User: The target is a CGGC domain-containing protein from a Thorarchaeota archaeon, possibly just one domain of it: MVCAVEAVPYEKIKVQFKKGERISIVTCNTCTRSQEAGGAKLMEEIAGLLVNDVGVDVVEEIVLTTGCNADYYDHANPTAEVDKILCLGCWAGWTVIKNKFPNIPVVAGVRTLGVPAQSDMLKVVAPEGVEL

The starting binder is a nanobody: QVQLQESGGGLVQAGGSLRLSCAASGITNTYRTWAWYRQTPGKQRERIAIITNGGTINYVDSVKGRFTISRDDAKNTMYLQMNSLIPEDTAVYYCNLETRTEYYDVYFWGRGTQVTVSS

Here is the predicted structure of the unmutated complex.
């Protein structure tokens, strides 16, 4: 099942971070990569912009094969010693991260538009706590 | 978790040398691709040297012949020997480590070490 997604504009991501914050960035190598709303290249670009424009410390950048599968985090946990996590995965991936790290704010850098089924779109509801 | 610690930065006269080190702790797998990046204020980070898991080394043209990347797998440490330094080499130098499994790629970053080259 592949979510339809779009990137959150960088300016809306940028304002959610502050100088000196230590952050992890997590992306999904499936839905968001294939739709140019995530993936390693865009993640590196956004990380560089946040370092330059805001002055954050990006401590790790994680590309998961499937970011909505909680079991994958057993193999490469984002460090709990960060101030915030930027999720460049769909809202299902955001929810997995939030459930694993309930005490760390998770910024959604991708909007989930729905789940396409041929000519139809199954609608989704933004998770509680996602800034629209 | 993996942590990277850069060392060896500082102030040096033009024409001088520095050796940067990056020590990694917490590594649990064998795939390691190491890189050095640098950043000057107002510019994007630039990858200047890379040594891949397979041992292939590449440099950007501006440092070729002056900088040498190396690693010591037993110590989980990467090095950058910087010779014939010029003022344009002044930057914050960042260590980067890629680890990989069938489930993920993770790119770890150090906090950076300042290198200042005075004329």
């Amino acid at each position: 099942m592949v979510c339809a997604v779009e990137a959150v504009p960088y300016e809306k991501i940028k304002v959610q971070f502050k100088k000196g914050e230590r952050i992890s960035i997590v992306t999904c190598n499936t839905c968001t990569r294939s739709q140019e709303a995530g993936g390693a290249k865009l993640m590196e670009e956004i990380a560089g912009l946040l370092v330059n424009d805001v002055g954050v410390d990006v401590v790790e950048e994680i590309v998961l094969t499937t970011g909505c599968n909680a079991d994958y985090y057993d193999h490469a946990n984002p460090t709990a010693e960060v101030d915030k996590i930027l999720c460049l995965g769909c809202w299902a991936g955001w929810t997995v991260i939030k459930n694993k790290f309930p005490n760390i704010p998770v910024v959604a850098g991708v909007r989930t538009l729905g789940v396409p089924a041929q000519s139809d779109m199954l609608k989704v509801v933004a998770p509680e706590g996602v800034e629209l | 978790q993996v942590q990277l610690q850069e060392s060896g930065g500082g102030l040096v006269q033009a024409g001088g040398s520095l050796r940067l080190s990056c020590a990694a702790s917490g590594i649990t797998n064998t795939y390691r691709t190491w890189a050095w990046y640098r950043q000057t204020p107002g510019k994007q980070r630039e990858r200047i040297a890379i040594i891949t898991n397979g041992g292939t080394i590449n440099y950007v043209d501006s440092v070729k012949g002056r900088f040498t990347i190396s690693r010591d797998d037993a110590k989980n440490t990467m090095y950058l020997q910087m010779n014939s330094l010029i003022p344009e080499d002044t930057a914050v130098y960042y260590c980067n480590l890629e680890t990989r499994t069938e489930y993920y790629d993770v790119y770890f970053w150090g906090r950076g070490t300042q290198v200042t080259v005075s004329s």

Where do they meet?

Advisor: Mainly along the target's strand from Glu60 to Leu64, its flanking loops, and a helix carrying Tyr72, His75 and Ala76. The nanobody's CDR3 and the adjoining framework residue Trp109 run beside that strand, making backbone hydrogen bonds with the target's Val59, Glu61, Val63 and Thr65. Numbering is sequential along each chain and follows no antibody scheme.

All structures and outcomes here come from computation, with no affinity measured. Each trial is compared with the parent sequence, meaning the best design up to that point.

User: What does Y104S do in CDR3?

Advisor: Y104S is predicted to be tolerated, with no real gain or loss. The binder's Tyr104 lies against the target's Leu64, His75 and Ala76, while the much smaller serine keeps only Leu64. A salt bridge between framework Arg45 and the target's Glu61 also disappears. The aromatic ring therefore seems dispensable, despite the surface it covers. The parent sequence stays as it is.

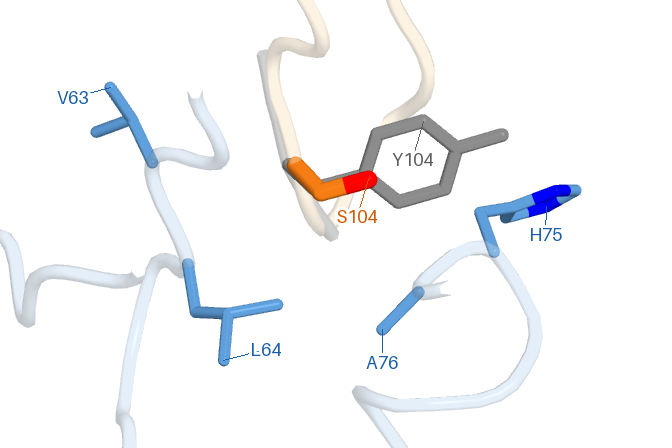
Y104S near the target's Val63, Leu64, His75 and Ala76, with the old side chain in gray, the new one in orange and target residues in blue. These views use one predicted model apiece and draw its polar contacts as dashes; the description keeps to bonds found in a majority of the models.

User: And D105E, next door?

Advisor: D105E gives a better predicted binder and is carried forward. The binder's Asp105 pairs its backbone with that of the target's Val63. Glutamate keeps this hydrogen bond and the negative charge, and its extra methylene lets it rest against Val63 as well. That added contact may explain the gain, which comes even though the Arg45 salt bridge is lost here too.

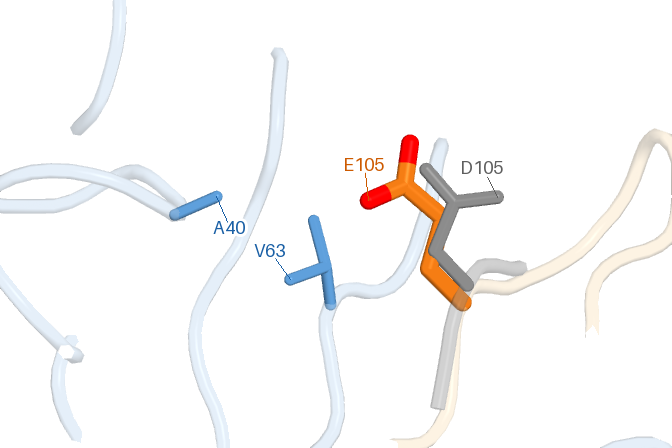
D105E with the target's Ala40 and Val63.

User: What about T28E, in CDR1?

Advisor: T28E is predicted to be damaging, so it is dropped. Neither threonine nor glutamate at this binder position has a stable contact with the target. The swap adds a negative charge, but the contacts do not explain the result.

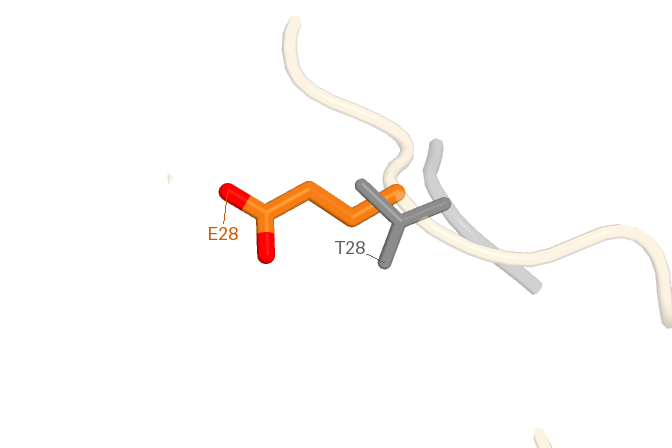
T28E, with no target residue close enough to be drawn.

User: How does Y104F fare?

Advisor: The Y104F variant is a poorer predicted binder, and tyrosine stays. In the current parent sequence, Tyr104 leans on the target's His75 and Ala76, and phenylalanine does the same. Only the hydroxyl is removed. It might help a bulky ring sit at a partly exposed site, but no lost hydrogen bond to the target accounts for the decline.

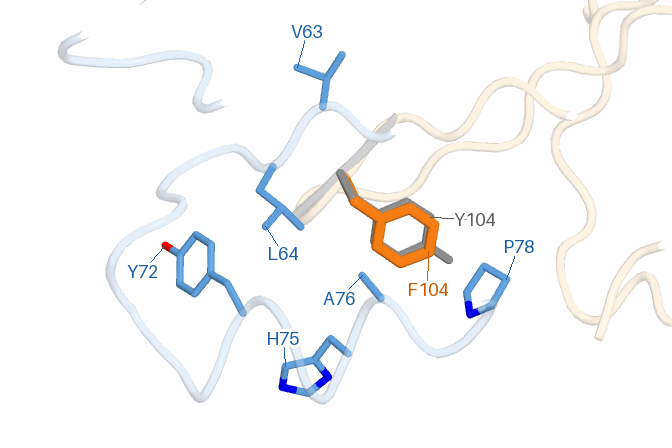
Y104F among the target's Val63, Leu64, Tyr72, His75, Ala76 and Pro78.

User: And Y104G?

Advisor: Y104G is predicted to be damaging and is not kept. The ring's contacts with the target's His75 and Ala76 vanish, and glycine only grazes Val63, Leu64 and Thr65. The binder's Val106 now reaches Ala76, while Glu105 loses its side-chain contact with Val63. Glycine offers almost nothing to bury, and it may loosen a stretch of backbone that has to align with the target's strand.

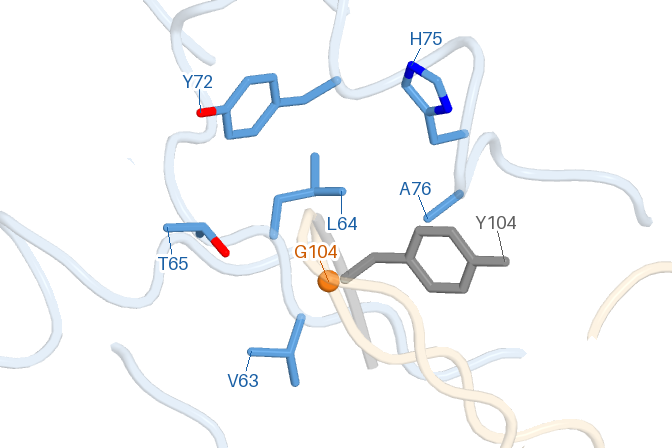
Y104G with the target's Val63, Leu64, Thr65, Tyr72, His75 and Ala76.

User: What happens with Y104A?

Advisor: Y104A is predicted to be advantageous, and it joins D105E in the parent sequence. Alanine gives up the target's His75 and Ala76 and settles against Leu64. The binder's Glu105 again stops resting on Val63.

One reading fits all the residues tried at 104: a small nonpolar side chain suits Leu64, and a ring on the helix is no substitute. Serine reaches Leu64 but is polar, while glycine has no side chain to offer. This is an inference, and serine is compared on an earlier parent sequence.

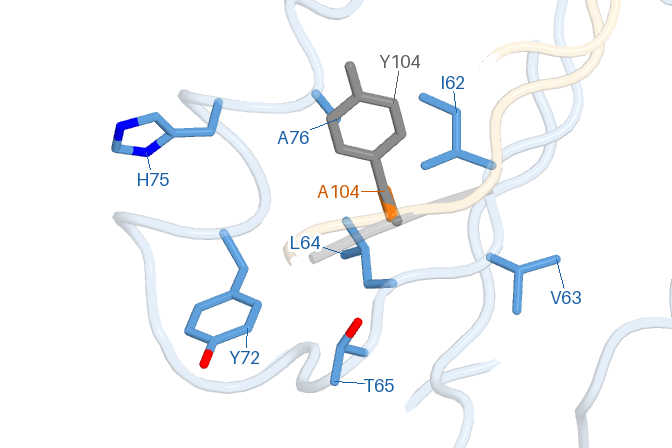
Y104A with the target's Ile62, Val63, Leu64, Thr65, Tyr72, His75 and Ala76.

User: What does V106N do, further along CDR3?

Advisor: V106N makes a much poorer predicted binder and is discarded. The binder's Val106 sits against the target's Ile62. Asparagine keeps that contact and adds a hydrogen bond to the backbone of Ala76, which the binder's Ala104 now touches too.

More contacts do not make a better interface here. Valine is nonpolar, and its branched shape favors an extended strand. Asparagine is less suited to strands and must shed water to lie against isoleucine, a cost the new hydrogen bond probably cannot repay.

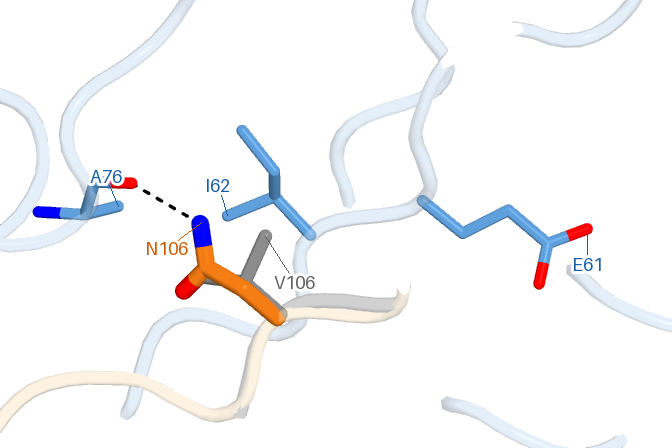
V106N beside the target's Glu61, Ile62 and Ala76.

User: What does T28E do now that the parent sequence has Ala104?

Advisor: This time T28E is predicted to be neutral, and it is not adopted. Binder position 28 still has no lasting contact with the target, whichever residue it holds. The difference from the earlier trial could reflect the changed background or variability in the predictions.

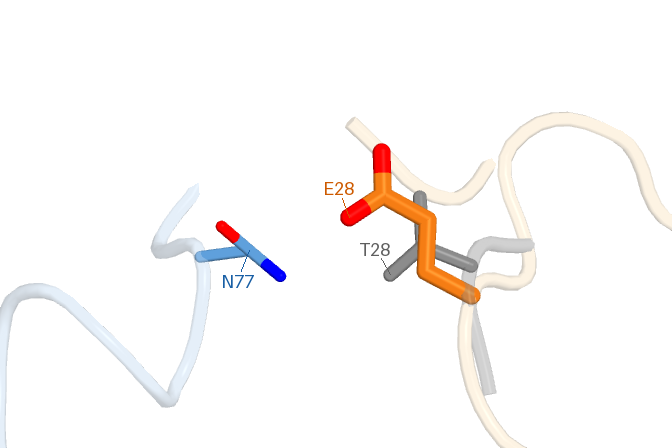
T28E with the target's Asn77.

User: And G26N, also in CDR1?

Advisor: The prediction is that G26N is tolerated, leaving the parent sequence unchanged. Neither glycine nor asparagine engages the target consistently. Framework Arg111 stops leaning on the target's Arg22, a contact between like charges, with no evident effect on the outcome.

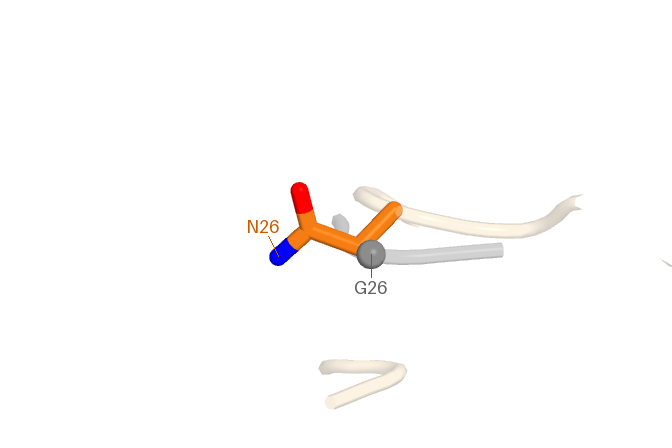
G26N, with no target residue within drawing range.

User: How about F108K, at the end of CDR3?

Advisor: F108K yields a better predicted binder and enters the parent sequence. The binder's Phe108 lays its ring against the target's Glu60 but cannot balance that residue's charge. Lysine keeps the contact and adds a salt bridge, since it combines a long hydrocarbon stem with a positive tip. The binder's Val106 also gains contact with Ala76. Charge pairing with Glu60 is the likeliest reason for the improvement.

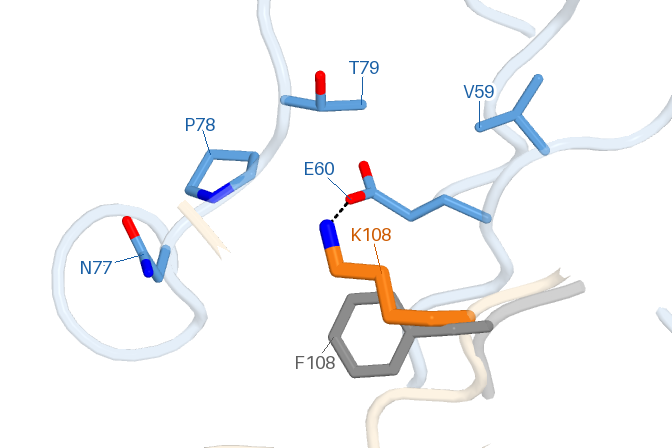
F108K with the target's Val59, Glu60, Asn77, Pro78 and Thr79.

User: What if E105D restores the original aspartate?

Advisor: E105D is predicted to make little difference, so Glu105 remains. Both residues form the backbone hydrogen bond with the target's Val63. Glutamate's extra side-chain contact is already absent from this parent sequence, which may be why shortening it costs nothing evident. A swap that helps in one background need not matter in another.

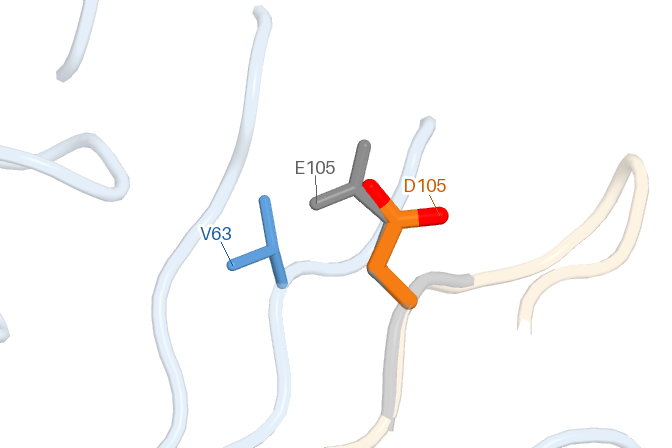
E105D beside the target's Val63.

User: What about Y107F?

Advisor: Predicted binding is about the same with Y107F, and the swap is not taken up. The binder's Tyr107 makes a backbone hydrogen bond with the target's Glu61 and lies against that residue. Phenylalanine preserves both interactions, so the hydroxyl appears to contribute little.

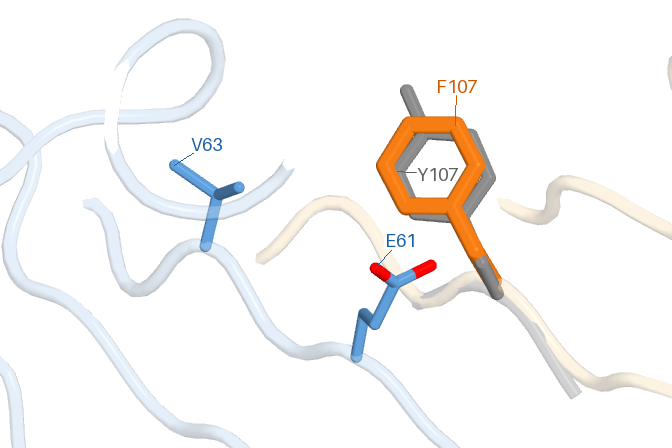
Y107F with the target's Glu61 and Val63.

User: And G26Q?

Advisor: G26Q is predicted to be tolerated, without earning a place in the parent sequence. Like glycine and asparagine at this CDR1 position, the longer glutamine finds no regular partner on the target.

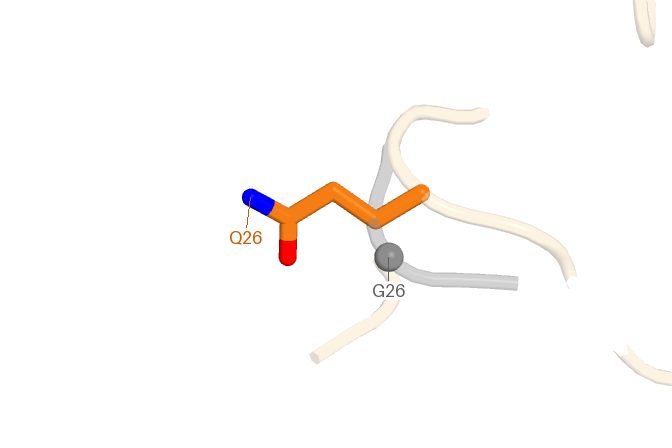
G26Q, with no target residue near enough to appear.

User: What does N58D do in CDR2?

Advisor: N58D comes out as predicted to be neutral, so the binder keeps Asn58. The swap turns an amide into a similarly sized acid, but neither holds a contact with the target, and the new charge has no apparent partner there.

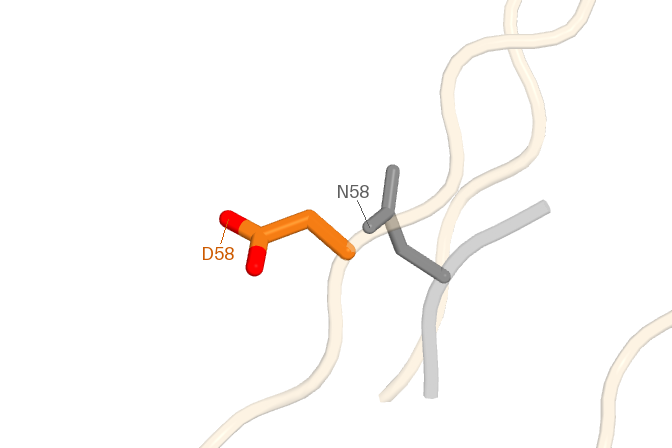
N58D, with no target residue close enough to be shown.

User: How does K108G fare?

Advisor: K108G is predicted to be severely damaging, and lysine stays. The salt bridge and close fit with the target's Glu60 are both lost, as glycine merely brushes Val59 and Glu60. The effect spreads along CDR3: the binder's Glu102 loses its hydrogen bond to Thr65, and Ala104 leaves Leu64, although Thr101 picks up His75.

Glycine removes charge and bulk while adding flexibility, so the whole decline cannot be assigned to the salt bridge. The distant changes suggest that the loop sits differently against the target.

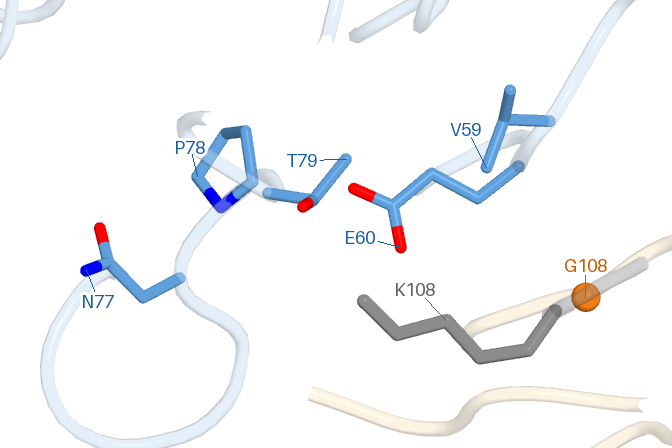
K108G with the target's Val59, Glu60, Asn77, Pro78 and Thr79.

User: And Y103F?

Advisor: Y103F is a comparable predicted binder, and the parent sequence keeps its tyrosine. The binder's Tyr103 hydrogen-bonds through its backbone to the target's Thr65 and sets its ring against Tyr72 and His75. Phenylalanine retains all of this, suggesting that these contacts have no need of the hydroxyl.

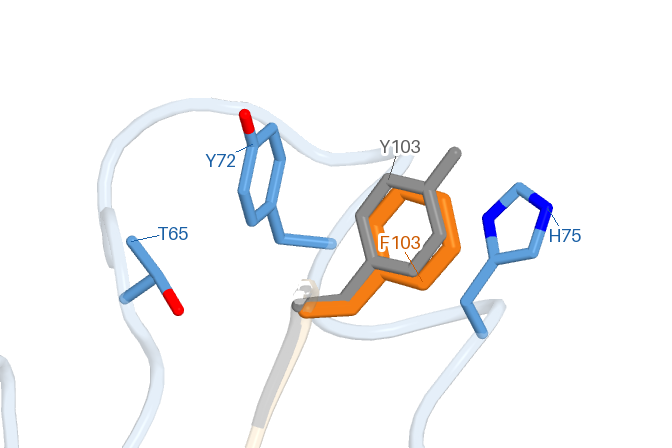
Y103F with the target's Thr65, Tyr72 and His75.

User: Which design is best overall?

Advisor: The one carrying Y104A+D105E+F108K: QVQLQESGGGLVQAGGSLRLSCAASGITNTYRTWAWYRQTPGKQRERIAIITNGGTINYVDSVKGRFTISRDDAKNTMYLQMNSLIPEDTAVYYCNLETRTEYAEVYKWGRGTQVTVSS

It is a far better predicted binder than the starting nanobody, though confidence in its modelled interface is only moderate.

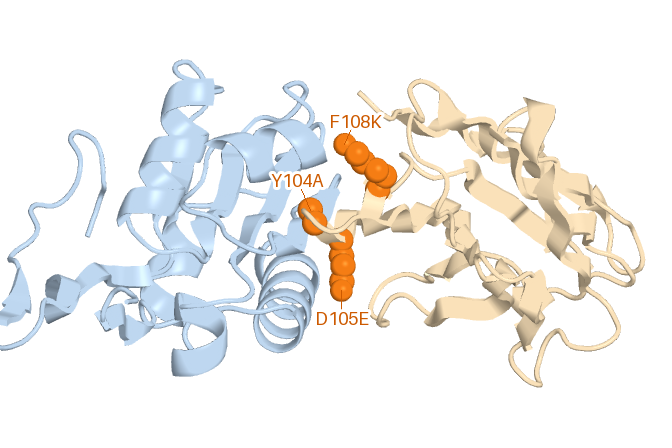
The whole final complex, with the target in pale blue, the binder in pale orange and the side chains that differ from the start as orange spheres.

User: So what does this target want from a binder?

Advisor: The predictions favor an extended segment, binder positions 102 to 109, whose backbone hydrogen-bonds to the target's Val59, Glu61, Val63 and Thr65. Along it, they favor alanine at 104 against Leu64, nonpolar valine at 106 against Ile62 and Ala76, and positively charged lysine at 108 opposite Glu60.

Tyrosine and phenylalanine serve equally at 103 and 107, though only aromatic residues are tried there. Either acidic residue suits 105 in the final background. Framework Trp109 contacts Val59 and Glu61 but is never varied.

The predictions argue against glycine at 104 or 108, phenylalanine at 104, and polar asparagine at 106, even with its extra hydrogen bond. The swaps at binder positions 26, 28 and 58, which lack stable target contacts, bring no predicted gain.